# Fitting a minibinder helix to a Planctomycetota sulfotransferase

This site asks a binder to handle several kinds of chemistry within a short stretch of surface. Arginines sit near a helical patch of histidine, cysteine and leucine, and beside that runs a loop rich in serine and lysine. A binder has to cover the nonpolar parts without leaving charged or hydrogen-bonding groups stranded.

The target was a sulfotransferase family protein from Planctomycetota, possibly just one domain of it. Every structure and binding outcome here came from computation, and nothing was measured.

Target sequence: MYALPVGTRTRMRTDAMPIFEKNGRRVAFIHIPKAAGSSVETMFRADGWSTSLYKEAYDGYTVSEQHRTYASVKETVGDLDEIDSFVITRDPLSRLISEWHYQTEKVKSSKLNFDDFVRHVECSLKLHKNYWDNHWRSQVDFLDENIDAVIKMESMNRELPDFLRNKGIMEDPRIPHVNRHEKKSVDGGLHISAESKDRILRMYGRDYVVLGYEPVFPETG

Starting minibinder, 63 residues: MIKNVNFKYSGEASAELMFEYIESSIRFAIAAGEMSDLKPDAENKILTFKKKGETYRLKITKI

Folding the sequences together gives this model.
Amino acid sequence: MYALPVGTRTRMRTDAMPIFEKNGRRVAFIHIPKAAGSSVETMFRADGWSTSLYKEAYDGYTVSEQHRTYASVKETVGDLDEIDSFVITRDPLSRLISEWHYQTEKVKSSKLNFDDFVRHVECSLKLHKNYWDNHWRSQVDFLDENIDAVIKMESMNRELPDFLRNKGIMEDPRIPHVNRHEKKSVDGGLHISAESKDRILRMYGRDYVVLGYEPVFPETG
Amino acid sequence: MIKNVNFKYSGEASAELMFEYIESSIRFAIAAGEMSDLKPDAENKILTFKKKGETYRLKITKI
């Protein structure tokens, strides 16, 4: 199922991999889209870590290297289970709202209705769960029992530095200020239809249950 | 001028799912200013819309 009849585009492949390297040490960051990935990558690069690129040909993945699941990375990195690893998760509704703003920017229109967006995401996921570079994929799909730390974005300002210091990865982790923009998105008075609430719970029910988030929606007008 | 398009597809997706997906994709294109005047007919699996001044009638059929 390669081409669809209307304006759907596969995101261009990027060079970034989810493996940071410094002085022979490797750290795996499973990068769930719209869950603080840019902040983590910026922090690691500022501390002198480089991103490892695996030179294997892109062969049947529609997903950029930076957005691969743990299981997918392990297909390329055979010793992944021996590498210190972490993942940042996010409240499923907040993550979806962040993606809606991203998509609004791509279509260059403030007229992209949130309920129409949610419907499109659900339909797309029913066709292909990797769709839009794993941006819409359930967060649980990225996880593996061997990941050393699963850290909520909502508490990462303390938990991530603690993890990095305890593992001897970084002495003075400094997380860039990213969360303020995402908070404003959630507090913006967004109307969400009853149908969209049902769709969100169908798409991300596993994220709520497994990751321990509460499904809280803005009141309908 | 009306352009009749017979969209035939195969695979696991039901005709209902494919219709809903294509309708939702056209709504994205409308938000981008690329299409307009969408008239969905779910019962017959027909989507009518305008693109660049032309009216398209797209019939969705699973084979």
């Amino acid at each position: 199922m390669y081409a669809l009849p209307v304006g759907t585009r596969t995101r261009m492949r990027t060079d970034a991999m989810p493996i940071f390297e410094k002085n022979g040490r490797r750290v795996a960051f499973i990068h769930i889209p719209k869950a603080a990935g840019s902040s983590v990558e910026t922090m690691f690069r500022a501390d002198g870590w480089s991103t490892s690129l695996y030179k294997e040909a892109y062969d049947g993945y529609t997903v950029s290297e930076q957005h691969r699941t743990y299981a997918s990375v392990k297909e390329t990195v055979g010793d992944l289970d021996e590498i210190d690893s972490f993942v940042i998760t996010r409240d499923p509704l907040s993550r979806l709202i962040s993606e809606w703003h991203y998509q609004t920017e791509k279509v260059k229109s403030s007229k992209l209705n949130f309920d129409d967006f949610v419907r499109h995401v659900e339909c797309s996921l029913k066709l292909h769960k990797n769709y839009w570079d794993n941006h819409w994929r359930s967060q649980v799909d990225f996880l593996d029992e061997n990941i050393d730390a699963v850290i909520k974005m909502e508490s990462m300002n303390r938990e991530l530095p603690d993890f990095l210091r305890n593992k001897g990865i970084m002495e003075d982790p400094r997380i860039p200020h990213v969360n303020r923009h995402e908070k404003k998105s959630v507090d913006g008075g967004l109307h969400i239809s009853a149908e969209s609430k049902d769709r969100i719970l169908r798409m991300y029910g596993r994220d709520y249950v497994v990751l321990g988030y509460e499904p809280v929606f803005p009141e309908t007008g | 001028m009306i352009k009749n398009v017979n969209f035939k597809y195969s695979g696991e997706a039901s005709a209902e799912l494919m219709f809903e997906y294509i309708e939702s994709s056209i709504r994205f294109a409308i938000a981008a200013g690329e299409m307009s005047d969408l008239k969905p007919d779910a019962e017959n699996k027909i989507l009518t819309f305008k693109k660049k001044g032309e009216t398209y009638r797209l019939k969705i059929t699973k084979i």

The binder met the site with its first helix. Its Glu20 and Glu23 faced the target's arginines, Leu17, Tyr21 and Ser24 lay along the helical patch, and Phe28, Ala31 and Ala32 reached toward the loop. Each trial changed the working design, meaning the best binder so far, and was compared with it.

## Trial 1: Phe28→Ile

Phe28→Ile was predicted to be very harmful. The binder's phenylalanine had rested against the target's Leu112, Phe117 and His120, and with isoleucine the complex could not be modelled reliably. A shorter, branched side chain probably could not replace a flat ring among those neighbours.

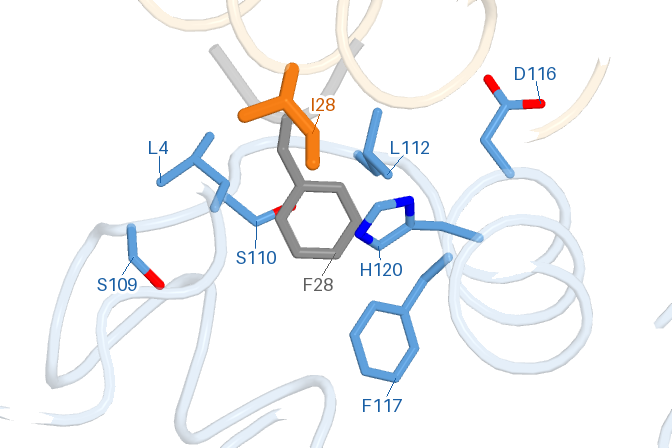
Phe28→Ile near the target's Leu112, Phe117 and His120, with the old side chain gray, the new one orange and target residues blue. Throughout, dashed lines are the polar contacts of just the one model drawn; the description keeps to bonds found in a majority of the models.

## Trial 2: Ser25→Gln + Ala31→Trp

With Ser25→Gln + Ala31→Trp, the design ranked far lower, and its placement became uncertain. Ser25 had only grazed the target's His120, while Ala31 touched the target's Leu112 and hydrogen-bonded through its backbone to Ser109. Tryptophan may have been too bulky so close to the loop, but the glutamine could also have been responsible.

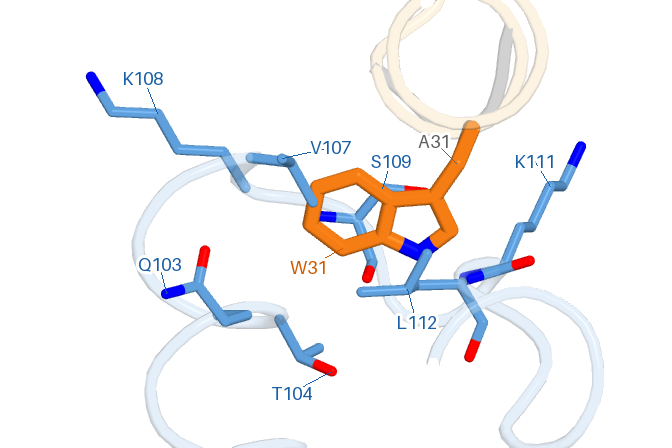
Ala31→Trp, with the variant laid onto the earlier pose, near the target's Ser109, Lys111 and Leu112.

## Trial 3: Tyr21→Thr + Ala31→Trp

Tyr21→Thr + Ala31→Trp was expected to hurt badly, and no dependable complex emerged. Tyr21 had spanned the target's Leu4, His120, Cys123, Ser124 and Leu127 and hydrogen-bonded to its Tyr131. Threonine has a hydroxyl but little of that reach. Since Trp31 was present again, the cost of losing the tyrosine could not be separated out.

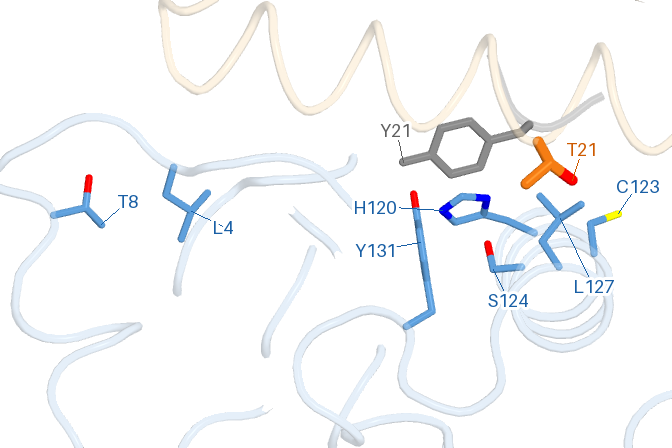
Tyr21→Thr among the target's His120, Cys123, Ser124, Leu127 and Tyr131.

## Trial 4: Ala32→Glu

The Ala32→Glu variant ranked lower. Glutamate kept alanine's contact with the target's Val107, which put a charge beside a nonpolar side chain. Elsewhere, the binder's Arg27 gained contact with the target's Asp116, and its Glu20 came close to the target's Glu195. Either the poorly matched new charge or that repulsion might explain the drop.

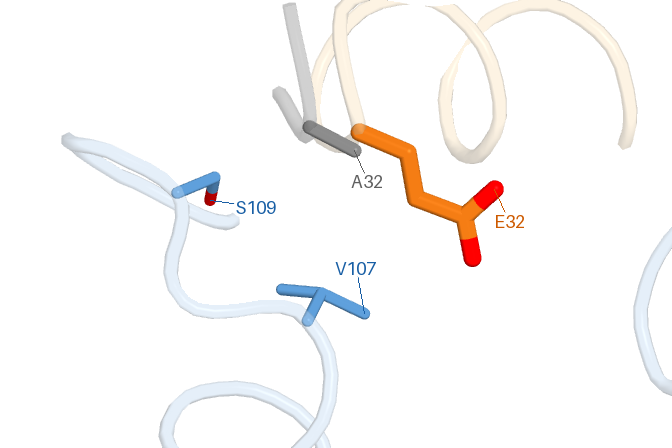
Ala32→Glu beside the target's Val107 and Ser109.

## Trial 5: Ser24→Tyr

Ser24→Tyr was predicted to be strongly deleterious. The small serine had sat against the target's His120 and hydrogen-bonded to it, whereas the tyrosine variant had no trustworthy binding mode. The likely reason was that a large ring did not fit where the helices approached so closely.

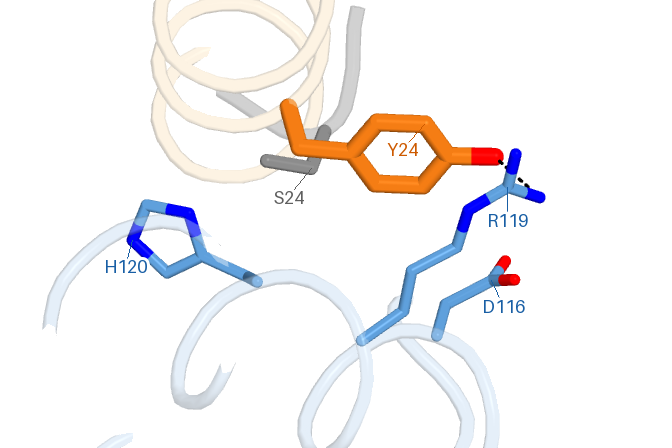
Ser24→Tyr near the target's Asp116, Arg119 and His120.

## Trial 6: Ser24→Thr

Ser24→Thr ranked higher. Threonine preserved the contact and hydrogen bond with the target's His120 and also touched its Arg119, while the binder's Arg27 picked up contact with the target's Asp116. An extra methyl group apparently filled a little spare room without sacrificing the hydroxyl. Thr24 entered the working design.

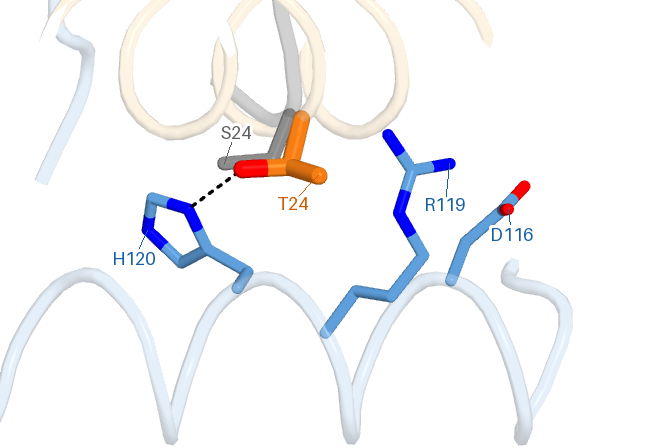
Ser24→Thr near the target's Asp116, Arg119 and His120.

## Trial 7: Leu17→Val + Glu20→Phe

A far lower rank followed Leu17→Val + Glu20→Phe, and the binder could not be placed with confidence. Leu17 had lain against the target's Cys123, Lys126 and Leu127, and Glu20 had formed salt bridges with its Arg119 and Arg199. Valine has less reach and phenylalanine has no charge, so either change could have done the damage.

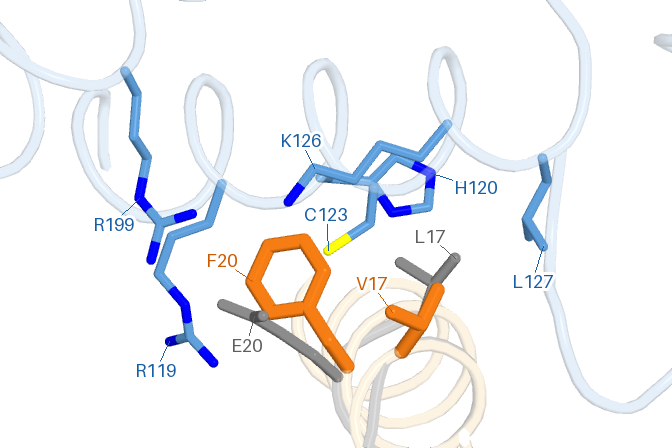
Leu17→Val + Glu20→Phe, with the variant laid onto the earlier pose, near the target's Arg119, Cys123, Lys126, Leu127 and Arg199.

## Trial 8: Phe28→Trp

Phe28→Trp was predicted to be beneficial. Tryptophan retained the target's Leu112, Phe117 and His120, reached its Gln103 and Lys108, and hydrogen-bonded to its Ser110. A broad ring with an NH donor seemed well suited to a spot where nonpolar side chains bordered a polar loop.

The binder also shifted. Its Ala31 traded the hydrogen bond to the target's Ser109 for a backbone-to-backbone one with Lys111, and its Glu34 gained a salt bridge to the target's Lys108. The binder's Arg27 and Ala32 lost their contacts with the target's Asp116 and Val107, respectively. Trp28 was carried forward alongside Thr24.

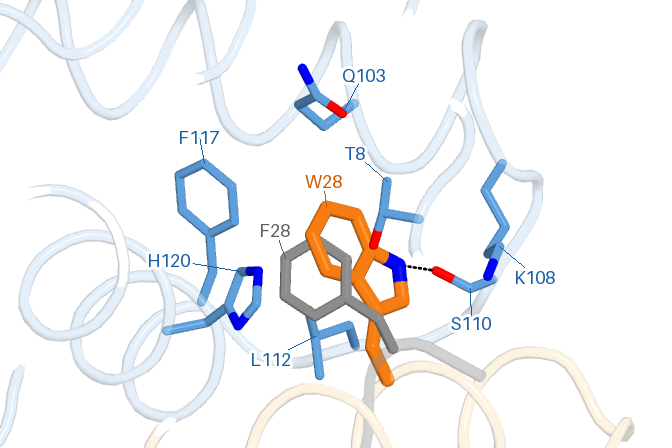
Phe28→Trp among the target's Gln103, Lys108, Ser110, Leu112, Phe117 and His120.

## Trial 9: Ser25→Val + Ile60→Val

Together, Ser25→Val + Ile60→Val were expected to help. Serine had only brushed the target's Leu4, Val6 and His120, while valine settled against Leu4. Position 60, on the binder's fourth strand, made no consistent target contact before or after. The new nonpolar contact was the more obvious explanation, but neither change was tested alone. Both joined the working design.

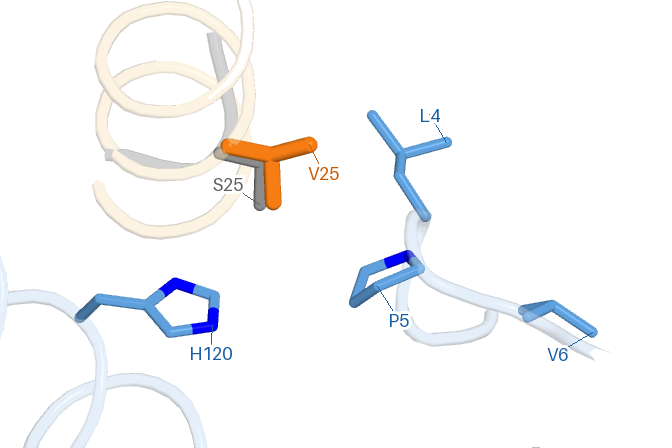
Ser25→Val near the target's Leu4, Pro5, Val6 and His120.

## Trial 10: Leu17→Gln

Leu17→Gln was predicted to be harmful. Leucine had fitted against the target's Cys123, Lys126 and Leu127, but glutamine only skimmed Lys126 and Leu127, probably because an amide suited this greasy patch poorly. The binder's Met18 and Thr24 gained contacts with the target's Leu127 and Cys123, respectively. However, its Glu20 lost the salt bridge to the target's Arg199, and its Ala31 no longer leaned on the target's Lys111.

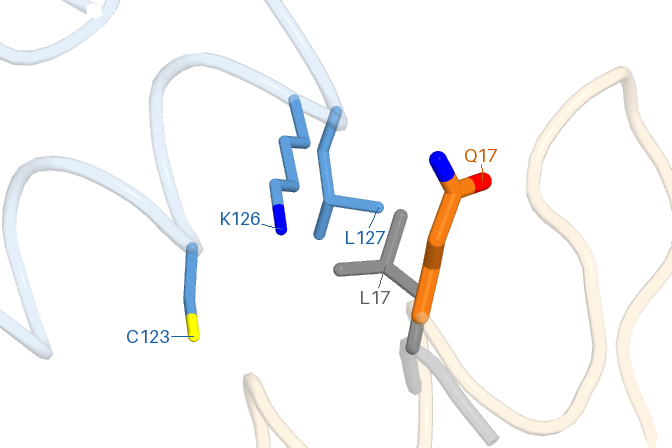
Leu17→Gln beside the target's Cys123, Lys126 and Leu127.

## Trial 11: Ala31→Val + Glu34→Asp

The design carrying Ala31→Val + Glu34→Asp ranked much lower. Val31 still touched the target's Lys111 and Leu112 but lacked the backbone hydrogen bond, and Asp34, in a binder loop, lost the salt bridge to the target's Lys108. The binder moved, and its Trp28 gave up the target's Lys108 and Ser110 for Val107. Extra bulk at 31, shorter reach at 34, or both may have disturbed the fit.

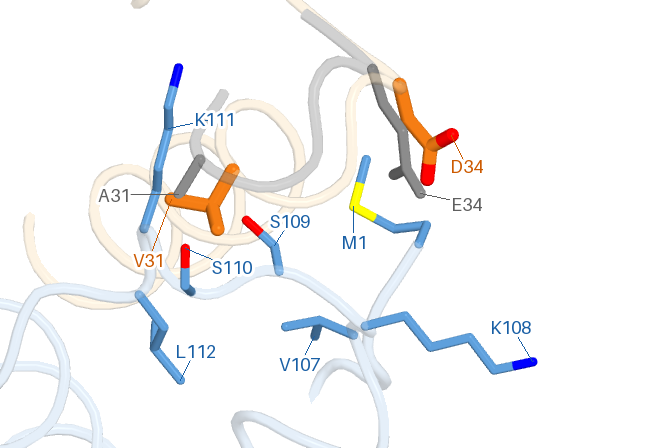
Ala31→Val + Glu34→Asp along the target's Lys108, Ser110, Lys111 and Leu112.

## Trial 12: Trp28→Val

Trp28→Val was expected to hurt severely. Valine held none of tryptophan's contacts, and the binder changed position. Its Tyr21 came away from the target's His120, and its Ala31 and Glu34 lost their bonds to the target's loop. As with isoleucine, a small branched residue seemed unable to do the job of an aromatic anchor.

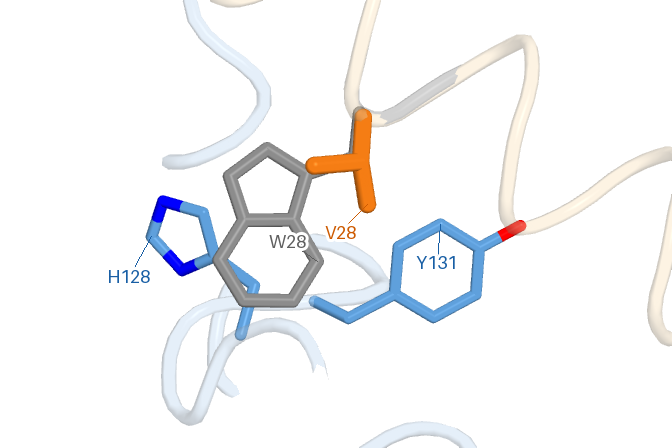
Trp28→Val, with the old binder laid onto the new pose and the target's His128 and Tyr131 drawn.

## Trial 13: Ala32→Val

For Ala32→Val, the predicted effect was strongly deleterious. Alanine had made only glancing contact with the target's Lys108, Ser109 and Ser110, whereas valine met its Val107 in a shifted pose. The binder's Ala31 went back to bonding with the target's Ser109 instead of Lys111, and its Trp28 lost the target's Lys108 and Ser110. The added bulk appeared to undo the loop arrangement that had come with tryptophan.

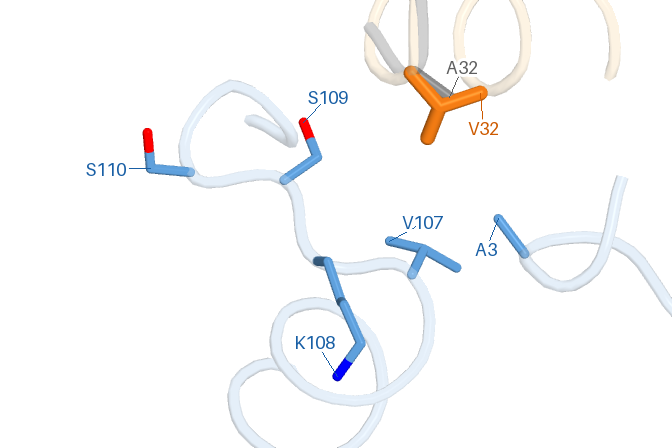
Ala32→Val near the target's Val107, Lys108, Ser109 and Ser110.

## Trial 14: Glu23→Val

Glu23→Val ranked far lower. Glutamate had formed a salt bridge with the target's Arg119, and without it the prediction found no convincing arrangement. That charge pair probably mattered, especially with the binder's own Arg27 close to the same arginine, although valine is also less comfortable in a helix.

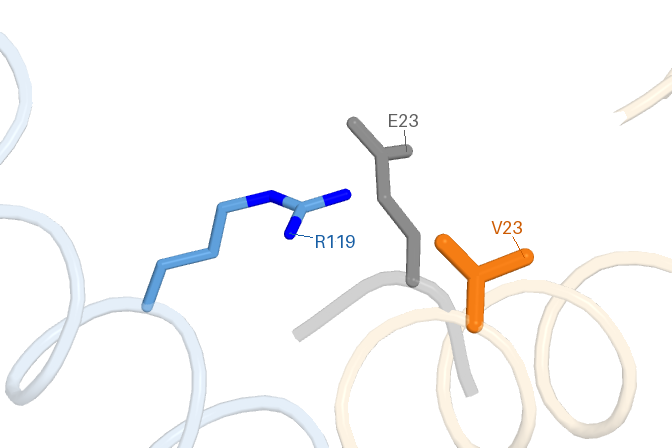
Glu23→Val beside the target's Arg119.

## Trial 15: Leu17→Tyr

Leu17→Tyr was predicted to be highly harmful, leaving the binder's position unresolved. The patch formed by the target's Cys123, Lys126 and Leu127 had accommodated leucine, but a long, rigid ring may not have fitted. Taken with the glutamine result, this suggested that both shape and nonpolar character counted here.

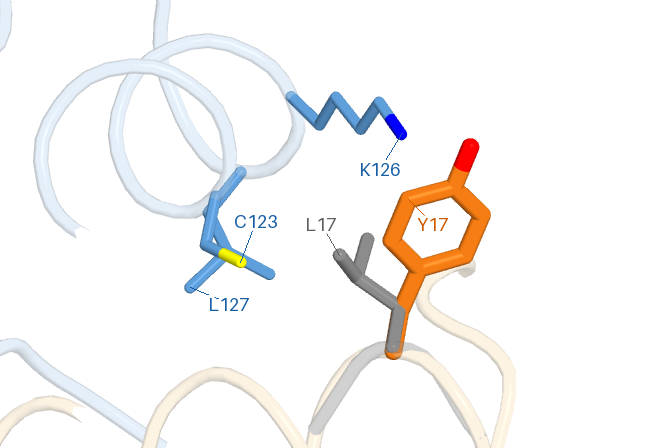
Leu17→Tyr, with the variant laid onto the earlier pose, near the target's Cys123, Lys126 and Leu127.

## Trial 16: Glu20→Arg + Glu23→Asp

Glu20→Arg + Glu23→Asp was expected to hurt greatly and yielded no credible complex. Both glutamates had paired with the target's Arg119, and Glu20 also with its Arg199. Arginine would bring a positive charge to that positive patch, while aspartate would keep its charge but lose reach. Repulsion was plausible, though the two effects were not separated.

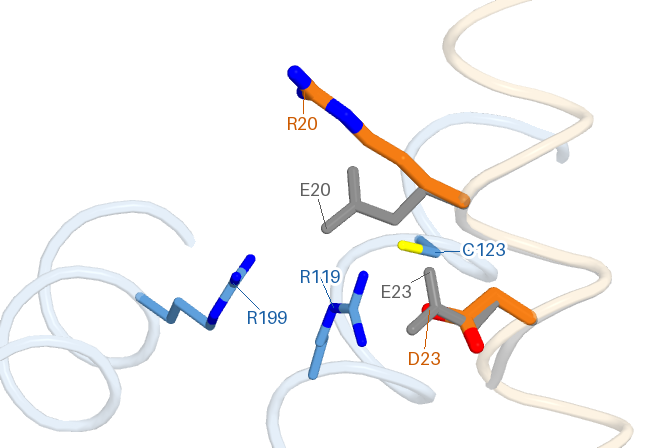
Glu20→Arg + Glu23→Asp, with the variant laid onto the earlier pose, near the target's Arg119, Cys123 and Arg199.

## Trial 17: Met18→Glu

With Met18→Glu, the binder ranked much lower and had no well-defined placement. Methionine had made only faint contact with the target's Leu127, so the contacts did not explain a loss this large. A charge may have been unwelcome near the nonpolar patch, or methionine may have supported the binder's own fold.

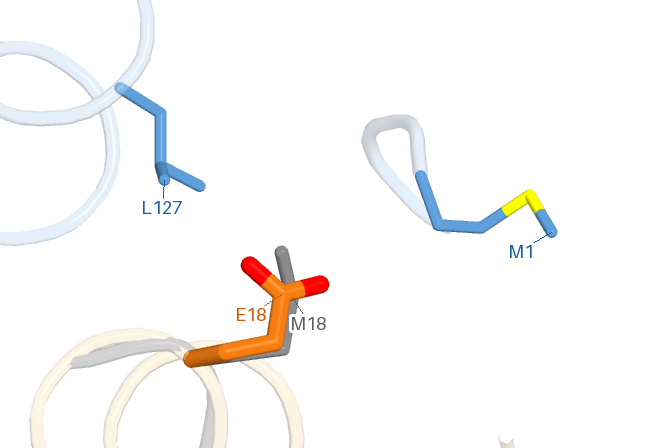
Met18→Glu, with the variant laid onto the earlier pose, near the target's Met1 and Leu127.

## Trial 18: Ala32→Leu

Ala32→Leu was predicted to be deleterious. Leucine made fuller contact than alanine with the target's Lys108 and Ser110. However, the binder's Ala31 lost its backbone bond to the target's Lys111, and its Glu34 lost the salt bridge to the target's Lys108. The added contact seemingly cost more than it returned.

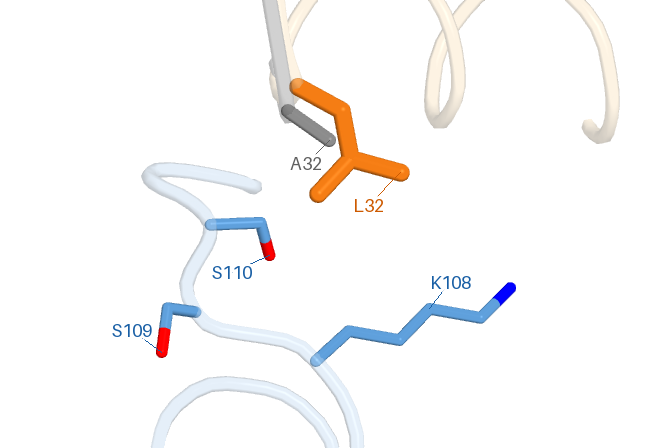
Ala32→Leu against the target's Lys108, Ser109 and Ser110.

## The final design

The best design overall came from trial 9 and carried Ser24→Thr + Ser25→Val + Phe28→Trp + Ile60→Val. It ranked far higher than the start, and its interface was predicted with confidence.

Final sequence: MIKNVNFKYSGEASAELMFEYIETVIRWAIAAGEMSDLKPDAENKILTFKKKGETYRLKVTKI

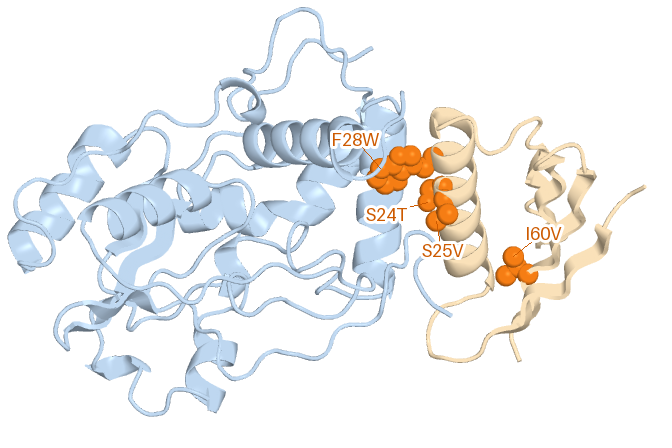
The whole final complex, with the target pale blue, the binder pale orange and side chains that differ from the start as orange spheres.

## What this target wants from a binder

The predictions favored a large aromatic at binder position 28, ideally tryptophan, which met the target's Leu112, Phe117 and His120 and hydrogen-bonded to its Ser110. At 24 they favored a small hydroxyl side chain for the target's His120, with threonine ahead of serine. Leucine at 17 suited the patch around the target's Cys123 and Leu127. Tyrosine at 21 covered the neighbouring surface and valine at 25 met the target's Leu4, though neither position was changed alone.

The favored design also offered glutamates at 20 and 23 to the target's arginines, and another at 34 to its Lys108. Of these, only Glu23 was tested by itself. Alanines at 31 and 32 appeared to let the binder approach the target's loop closely. The evidence was firmer at 32, where every larger residue tried ranked lower.

The predictions argued against small branched residues at 28, a bulky ring at 17 or 24, glutamine at 17, glutamate at 18, and removing the acids that faced the target's arginines. Added contact was favored only where it left the surrounding network of hydrogen bonds and salt bridges largely intact or improved it.